# Minibinder design against a LuxR family transcriptional regulator

The target was a two-component transcriptional regulator of the LuxR family, from the Terrabacteria group.

Target sequence: MGDAGPIRILLVDDQELFRGGVRVALEAQPDFAVVGEAANGREALRLIDELGPDVVLLDIRMPVLDGVETVRAIFGAGADGATADASASAPGARPDGEVGSSASGAISRKPRVIMLTTFALDRAAATAIRLGASGFLLKDATPSFLAEAIRTVHAGNTVLAPDELSQLFSADVQRAAPTPAPEIFRQLSVRERAVFFAVAQGATNAEVAERQFISESTVKGHVSSILSKLQLRDRVQLVVFAHDHRLTEDRV

Starting binder sequence: SVEEERRRMLRILSIAVDVFRSKLSNPDSRIILMADKDGYRYTLSASEDEDGDLIVRIKVKKL

Predicted complex (target, then binder):
Amino acid sequence: MGDAGPIRILLVDDQELFRGGVRVALEAQPDFAVVGEAANGREALRLIDELGPDVVLLDIRMPVLDGVETVRAIFGAGADGATADASASAPGARPDGEVGSSASGAISRKPRVIMLTTFALDRAAATAIRLGASGFLLKDATPSFLAEAIRTVHAGNTVLAPDELSQLFSADVQRAAPTPAPEIFRQLSVRERAVFFAVAQGATNAEVAERQFISESTVKGHVSSILSKLQLRDRVQLVVFAHDHRLTEDRV
Amino acid sequence: SVEEERRRMLRILSIAVDVFRSKLSNPDSRIILMADKDGYRYTLSASEDEDGDLIVRIKVKKL
Repeated sequence: MGDAGPIRILLVDDQELFRGGVRVALEAQPDFAVVGEAANGREALRLIDELGPDVVLLDIRMPVLDGVETVRAIFGAGADGATADASASAPGARPDGEVGSSASGAISRKPRVIMLTTFALDRAAATAIRLGASGFLLKDATPSFLAEAIRTVHAGNTVLAPDELSQLFSADVQRAAPTPAPEIFRQLSVRERAVFFAVAQGATNAEVAERQFISESTVKGHVSSILSKLQLRDRVQLVVFAHDHRLTEDRV
Repeated sequence: SVEEERRRMLRILSIAVDVFRSKLSNPDSRIILMADKDGYRYTLSASEDEDGDLIVRIKVKKL
């Protein structure tokens, strides 16, 4: 049950009160374990090596070693790789029985790193993402938002929470009355509706084919027929249509 | 109309996600855009299938 173990989190922030508040919020989640805390990037690097956390929450602005430089140290090993390659020109590492000092089964996976910032300015965050960070959030994120971001990053995704995104989802979206499904939608066959809902939920043709026990070629034919019947240009338009009519889940 | 603005916003978001992904050189990770607004959590992802079609997933969860 390794996949049932808690997500192991390292907190890195120089402000003790903020760090303590975040720890309490995260420890309230049954699937999280805060395994360590650091007040700066150098201490963070040591604890990453010692503890092997799954996810690191890393403040951008810290003394001693700041967040961007910490990310560079975690992921930029061999940033001067050309020189390291030259120094290792001899292949003569002895493959003999010098056992014990190096555990070949040792976990040396790099952690997932989420950057925290107090500012909407994201040049440092963009740099950190290019260096290998898996997320960017504001420090004023709610506990539930932070928890969801951690889970999303742990699942292997990159999470971006730019301030501009919230501006695109105005109260008008919530206030708009659902548009009744057009009569044309009711004329889709049972199979076509099943394909429609799967595609509206983001399934690929391969995923639809698997779920419905048909070929991908057959799925493509259904999608093409659905687009034609609904007078939609492409697959993106199908997703927009489903959202506009609240047809994103099979509710029958 | 509100519906036309919503469709335009979603189209702009899918294009923005595609442009943003083209600037990141990690093809194995999915990019998830998250925002909380007015008591709802919005989660958007975009991916490209083997035919080159943009697959967009939008979740809206009441908090």

All structures and binding outcomes here were computed, and none was measured in an experiment.

Candidate 1. The swaps A35->T and D38->L, made in the starting design, gave a poorer predicted binder. Binder A35, in the first strand, had rested against target L165 and S166, while the loop residue D38 only grazed target S170 and A171. Threonine may have been too bulky for the alanine's place, but the candidate could not be placed reliably on the target, so neither swap could be singled out. The starting design remained the baseline.

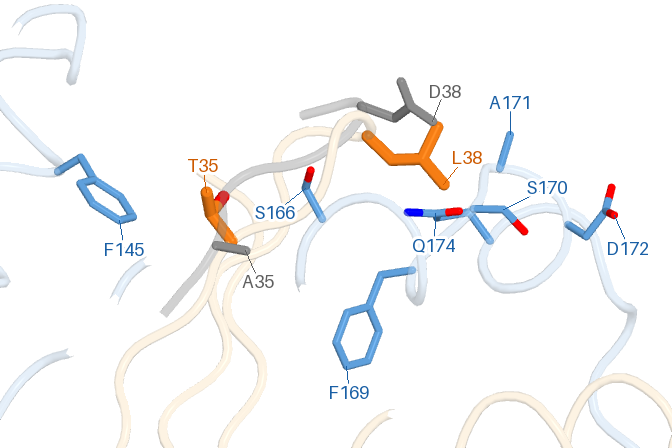
A35->T and D38->L overlaid on the earlier pose near target F145, S166, F169, S170 and A171, with old side chains in gray, new ones in orange and target residues in blue. Throughout, dashed lines are the polar contacts of just the one model drawn; a bond that most other predictions lack is treated as absent in the text.

Candidate 2. With R11->K, L33->R and D51->Y, the design was a poorer predicted binder, and the baseline stood. Binder R11, in the helix, had no consistent partner. L33, in the first strand, had lain against target L160, and D51, in a loop, had formed a salt bridge with target K220. Putting a charge beside a leucine and removing an ion pair were both plausible costs, though the new pose was too uncertain to show either.

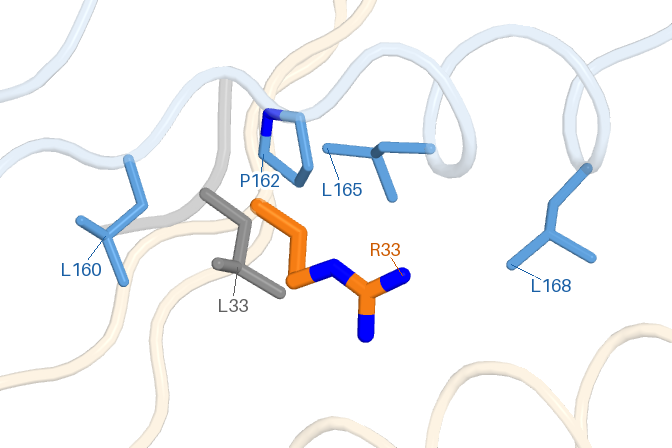
L33->R overlaid on the earlier pose, beside target L160, P162, L165 and L168.

Candidate 3. M9->L, I31->S and Y40->F together made a poorer predicted binder and were dropped. The binder's helix residue M9 had touched target L168. I31, in the first strand, had only brushed target T158 and L160, and Y40, in the second, made no lasting contact. No dependable pose emerged, and these sparse contacts did little to explain the result.

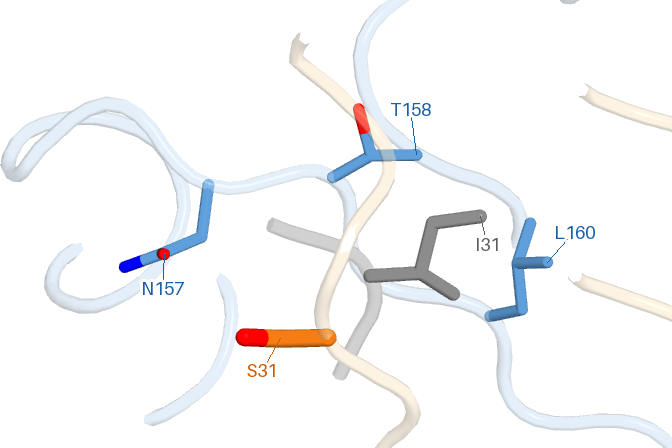
I31->S overlaid on the earlier pose, near target N157, T158 and L160.

Candidate 4. R30->Q and I55->Q produced a far better predicted binder, which became the baseline. Binder R30, in the first strand, had paired backbone to backbone with target T158. Q30 kept that pairing, settled against target N157 and added a hydrogen bond to it through the backbone. In the third strand, Q55 stayed against target R235 but lost the isoleucine's contact with G202. The pose also shifted: binder R7 reached target H243, while binder R6 lost its salt bridge with target D244. A shorter, neutral side chain at 30 may have let the paired strands fit more closely, but the two swaps were never tested apart.

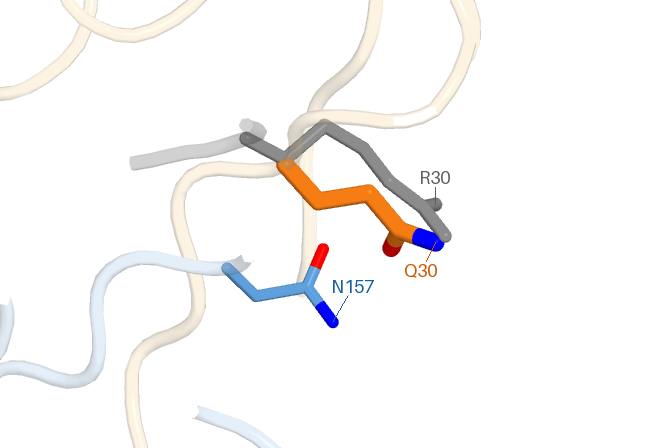
R30->Q beside target N157.

Candidate 5. The helix swaps R11->W, V19->K and F20->E yielded a far poorer predicted binder and were not kept. In the baseline, binder F20 lay among target A126, I129, R130 and L160, V19 touched target F169, and R11 formed a salt bridge with target D244. The pose moved, leaving E20 against target F169 and K19 only just reaching target V240. W11 gave up the salt bridge for contact with target V173 and H243, including a hydrogen bond to the histidine. Placing charges at two positions that had faced largely nonpolar surface probably outweighed whatever the tryptophan added.

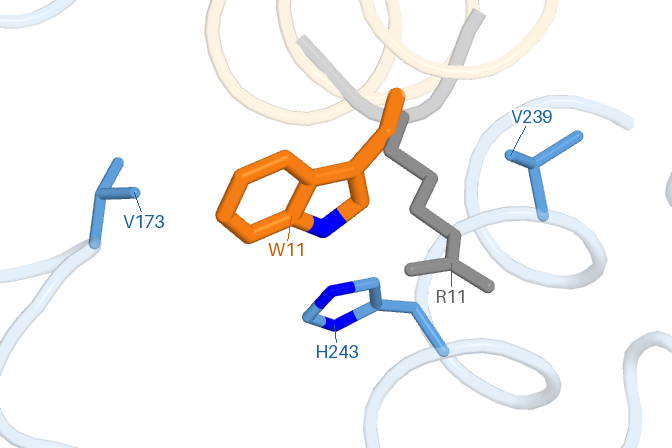
R11->W with target V173, V239 and H243, the old binder overlaid on the new pose.

Candidate 6. A far poorer predicted binder came from S29->L with M34->W, so the baseline was unchanged. Binder M34, in the first strand, had fitted among target F145, E148, A149 and V159, its backbone hydrogen-bonded to target L160. W34 kept only the F145 contact and lost the backbone bond, which suggested that the rigid ring could not fit where the flexible methionine had. The loop residue L29 leaned on target G156, which the serine had only skimmed.

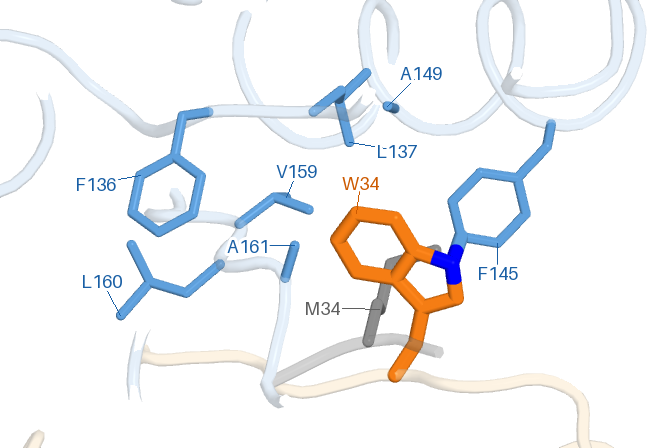
M34->W among target F136, L137, F145, A149, V159 and L160.

Candidate 7. Combining R6->K, R41->F and D49->M gave a far poorer predicted binder, which was set aside. Binder R41, in the second strand, had hydrogen-bonded to target S144, lain against F145 and formed a salt bridge with E148. Phenylalanine could offer neither polar interaction, making this swap a likely cost. In the same strand, D49 had been at the edge of contact with target K220, and R6 in the helix had touched target H243. The candidate had no trustworthy pose in which to check these effects.

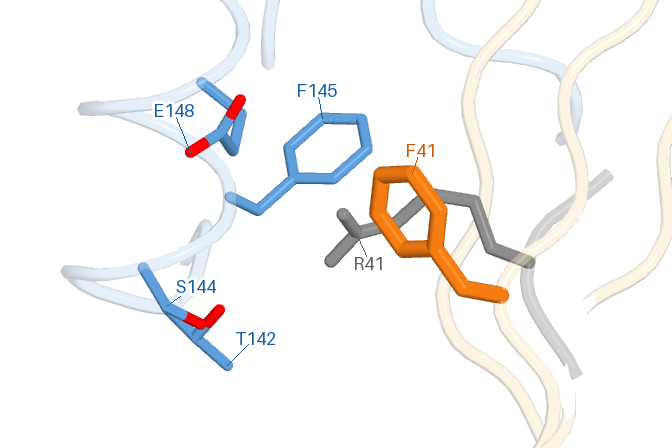
R41->F near target T142, S144, F145 and E148.

Candidate 8. F20->Q, S29->L and M34->F made the design a far poorer predicted binder, and none was carried forward. Binder Q20 left the patch around target I129 and only brushed T158. F34 still touched target F145, E148 and V159, but lost A149 and the backbone bond to L160. L29 found no regular partner. Nearby, binder K23 lost hydrogen bonds to the backbone of target G132 and A133. As with tryptophan, an aromatic ring at 34 appeared to disturb the strand pairing, although the polar residue at 20 could have mattered as much.

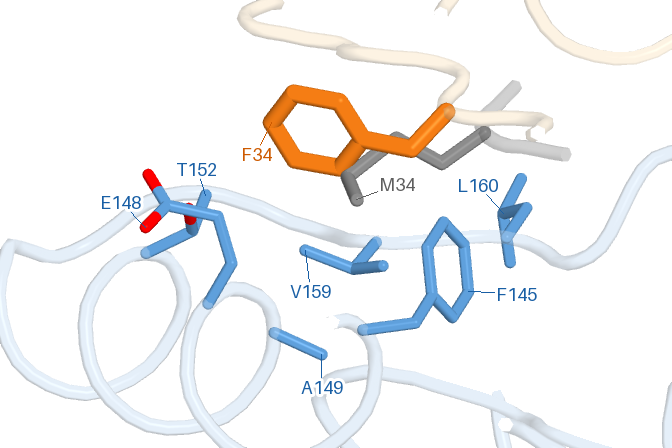
M34->F among target F145, E148, A149, T152, V159 and L160.

Candidate 9. R8->Y, I32->V and D53->E gave a better predicted binder, and all three entered the baseline. In the binder's helix, R8 had formed a salt bridge with target D163. Y8 hydrogen-bonded to the same aspartate and also lay along target V173, Q174 and R175. V32 preserved the first strand's backbone bonds to target T158 and L160 and its contact with N157, and added T152. E53, in the third strand, came just within reach of target N205 and K220. Binder E3 and E5 also gained salt bridges with target R246 and R175, respectively. Tyrosine plausibly helped by keeping a polar link while covering more of the target loop, but its share was not isolated.

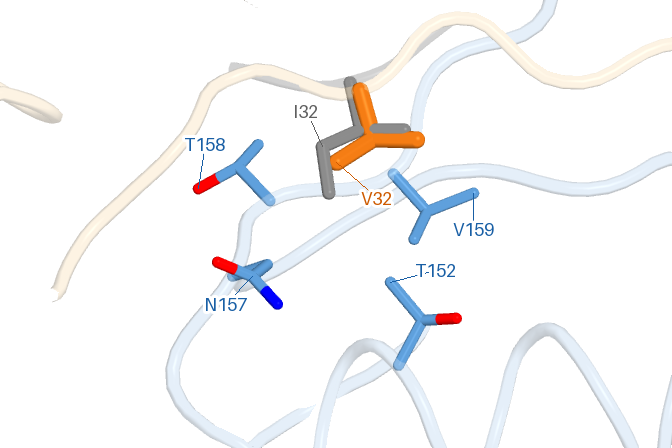
I32->V beside target T152, N157, T158 and V159.

Candidate 10. The result of E5->R, R7->P and F20->W, all in the helix, was a far poorer predicted binder, and the baseline held. The pose shifted, and none of the new residues kept a stable contact. Binder E5 had paired with target R175, which an arginine would tend to repel. R7 had hydrogen-bonded to the backbone of target A176 and touched A177, P178, H243 and D244; proline lacked that reach and may have distorted the helix. W20 was absent from the patch around target I129, suggesting that being aromatic was not enough there.

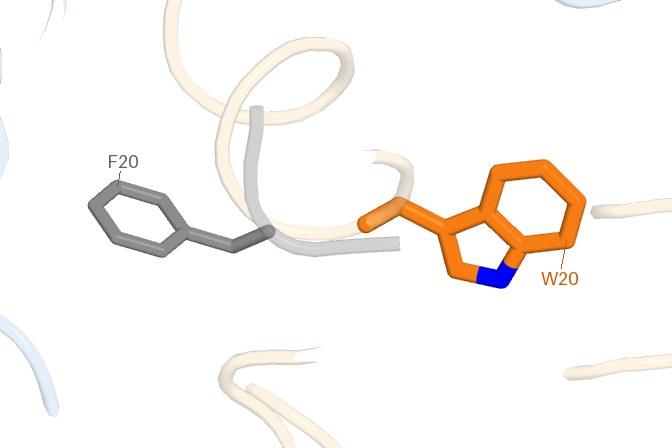
F20->W with the old binder overlaid on the new pose and no target residue near enough to be drawn.

Candidate 11. E4->D and R57->S left predicted binding about the same, and the baseline was retained. Binder E4, in the helix, had touched target R175. R57, in the third strand, had touched target T204 and formed a salt bridge with E207. Both shorter replacements lost these contacts, which therefore seemed to contribute little, as is common for exposed charged side chains.

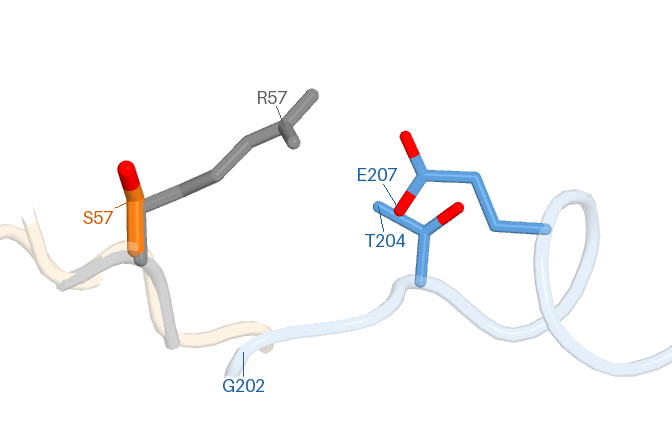
R57->S near target G202, T204 and E207.

Candidate 12. With M34->T and L54->V, the candidate was a poorer predicted binder and was discarded. Binder T34 kept the backbone bond to target L160 and the contact with F145, but no longer reached E148, A149 or V159. In the third strand, V54 held on to target V236 but lost D234. Binder R41 also lost its salt bridge with target E148. Both replacements were shorter and branched near the backbone, and probably left their sites underfilled.

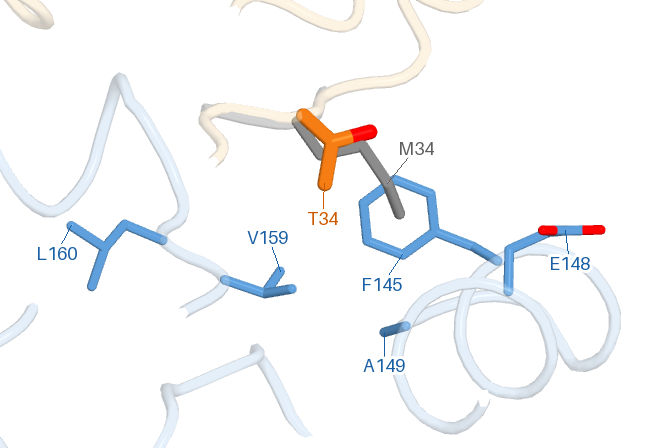
M34->T near target F145, E148, A149, V159 and L160.

Candidate 13. S29->N and M34->Q also went in as a pair, giving a poorer predicted binder that did not replace the baseline. Binder N29 gained contact with target N157 and hydrogen bonds to T158. Q34 kept the backbone bond to target L160, touched F145 and E148, and hydrogen-bonded to the F145 backbone, but lost A149 and V159. Glutamine is close to methionine in length, so the result suggested that nonpolar contact at this site was worth more than added hydrogen bonds.

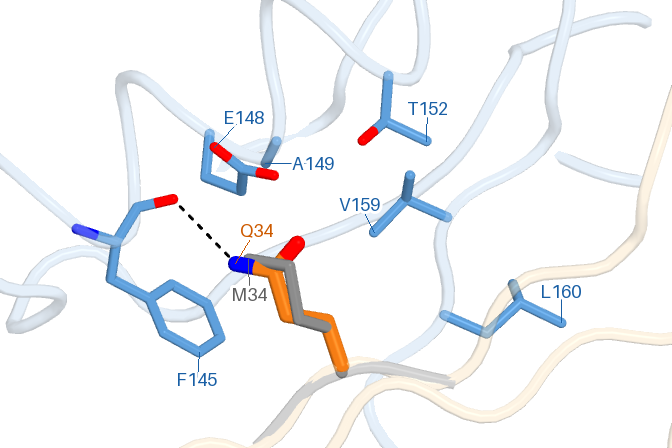
M34->Q among target F145, E148, A149, T152, V159 and L160.

Candidate 14. After R6->K, V19->I and K37->R, predicted binding was essentially unchanged, so the baseline stayed. In the binder's helix, K6 still touched target H243 and I19 still touched F169. R37, in the first strand, gained a salt bridge with target D163 but remained near the like-charged R175, and binder E3 lost its salt bridge with target R246. The apparent tolerance of K6 here pointed to R41->F or D49->M as the likelier cause of the decline in candidate 7.

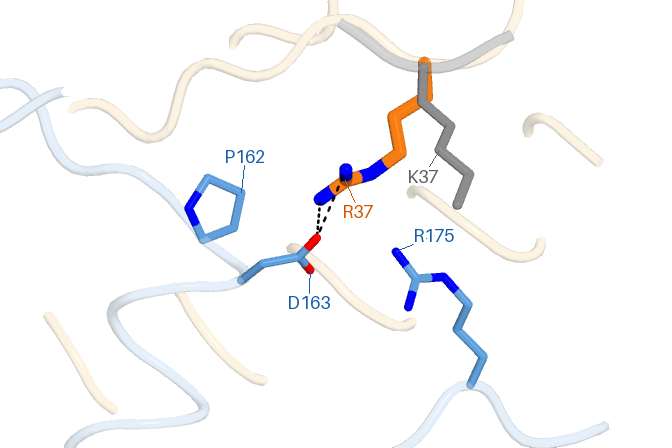
K37->R near target P162, D163 and R175.

Candidate 15. F20->N, A35->G and E53->Q amounted to a poorer predicted binder and were not adopted. Where binder F20 had met target A126, I129, R130, L160 and F169, N20 only grazed I129. G35 lost the alanine's contact with target P162, and glycine may also have loosened the strand. Q53 stayed as marginal to the interface as E53 had been. The vacated patch at 20 was a likely cost, consistent with the other replacements there.

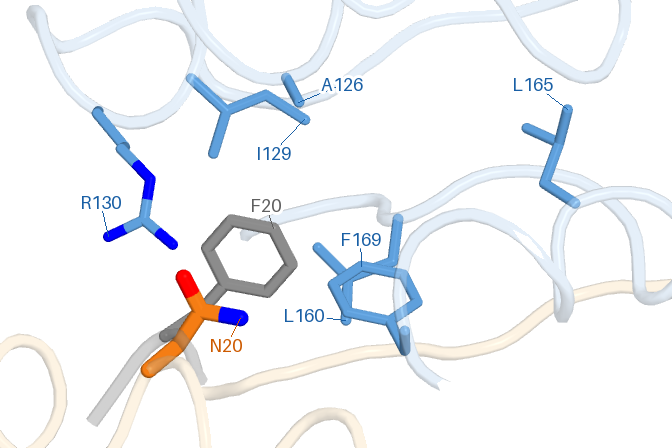
F20->N near target A126, I129, R130, L160, L165 and F169.

Candidate 16. Y8->E with L33->W gave a far poorer predicted binder, leaving the baseline in place. Binder E8 lost the tyrosine's hydrogen bond to target D163 and its contacts along V173 to R175, possibly because the aspartate repelled it. The salt bridges of binder E3 and E5 disappeared too. W33 extended the leucine's contact with target L160 to P162 and L165, but this broader contact did not rescue the candidate, and its bulk may itself have been unfavorable.

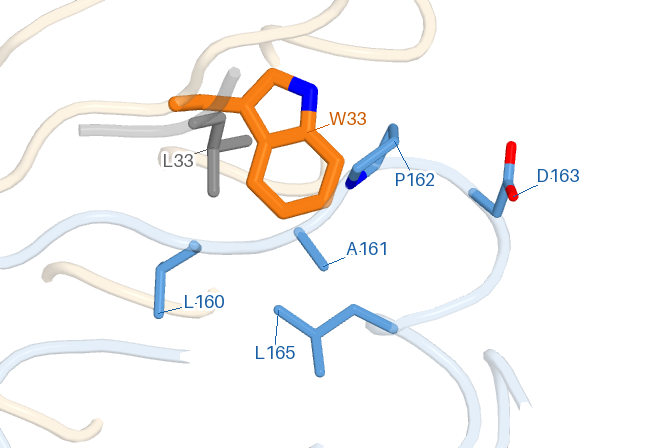
L33->W beside target L160, A161, P162, D163 and L165.

The best design overall was candidate 9, carrying R8->Y, R30->Q, I32->V, D53->E and I55->Q. It was a far better predicted binder than the starting design, and its interface was modelled with confidence.

Final binder sequence: SVEEERRYMLRILSIAVDVFRSKLSNPDSQIVLMADKDGYRYTLSASEDEDGELQVRIKVKKL

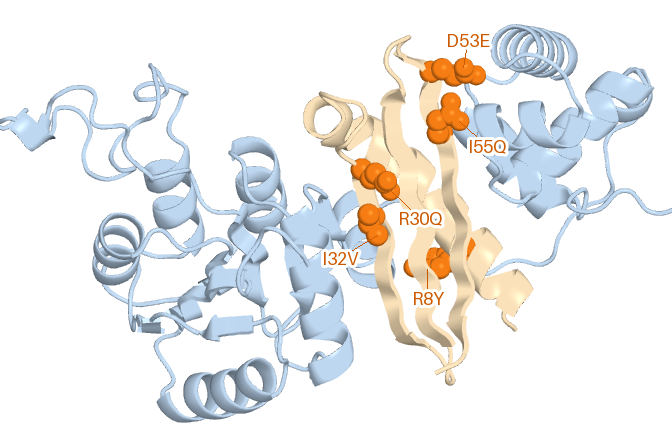
The whole final complex, with the target in pale blue, the binder in pale orange and the side chains that differ from the start as orange spheres.

The predictions favored a binder whose first strand paired with target T158 and L160, with glutamine at 30, valine at 32, leucine at 33 and alanine at 35. At binder position 34 they favored methionine, flexible and nonpolar enough to reach target A149 and V159; every aromatic, shorter or polar replacement tried lost A149. Beside it, binder R41 supplied polar partners for target S144 and E148.

On the binder's helix, the predictions favored phenylalanine at 20 for the patch around target I129 and L160, valine or isoleucine at 19 for target F169, and tyrosine at 8 for target D163 and the V173 to R175 loop. The third strand offered nonpolar L54 and V56 to target V236, with Q55 against R235, while binder E4 and R57 appeared dispensable. The changes to avoid were charged or polar residues at the nonpolar sites, large rings at 34, tryptophan at 20, an acid at 8 and proline in the helix. Because swaps were always tested in groups, these preferences remained inferences, best supported at positions 20 and 34.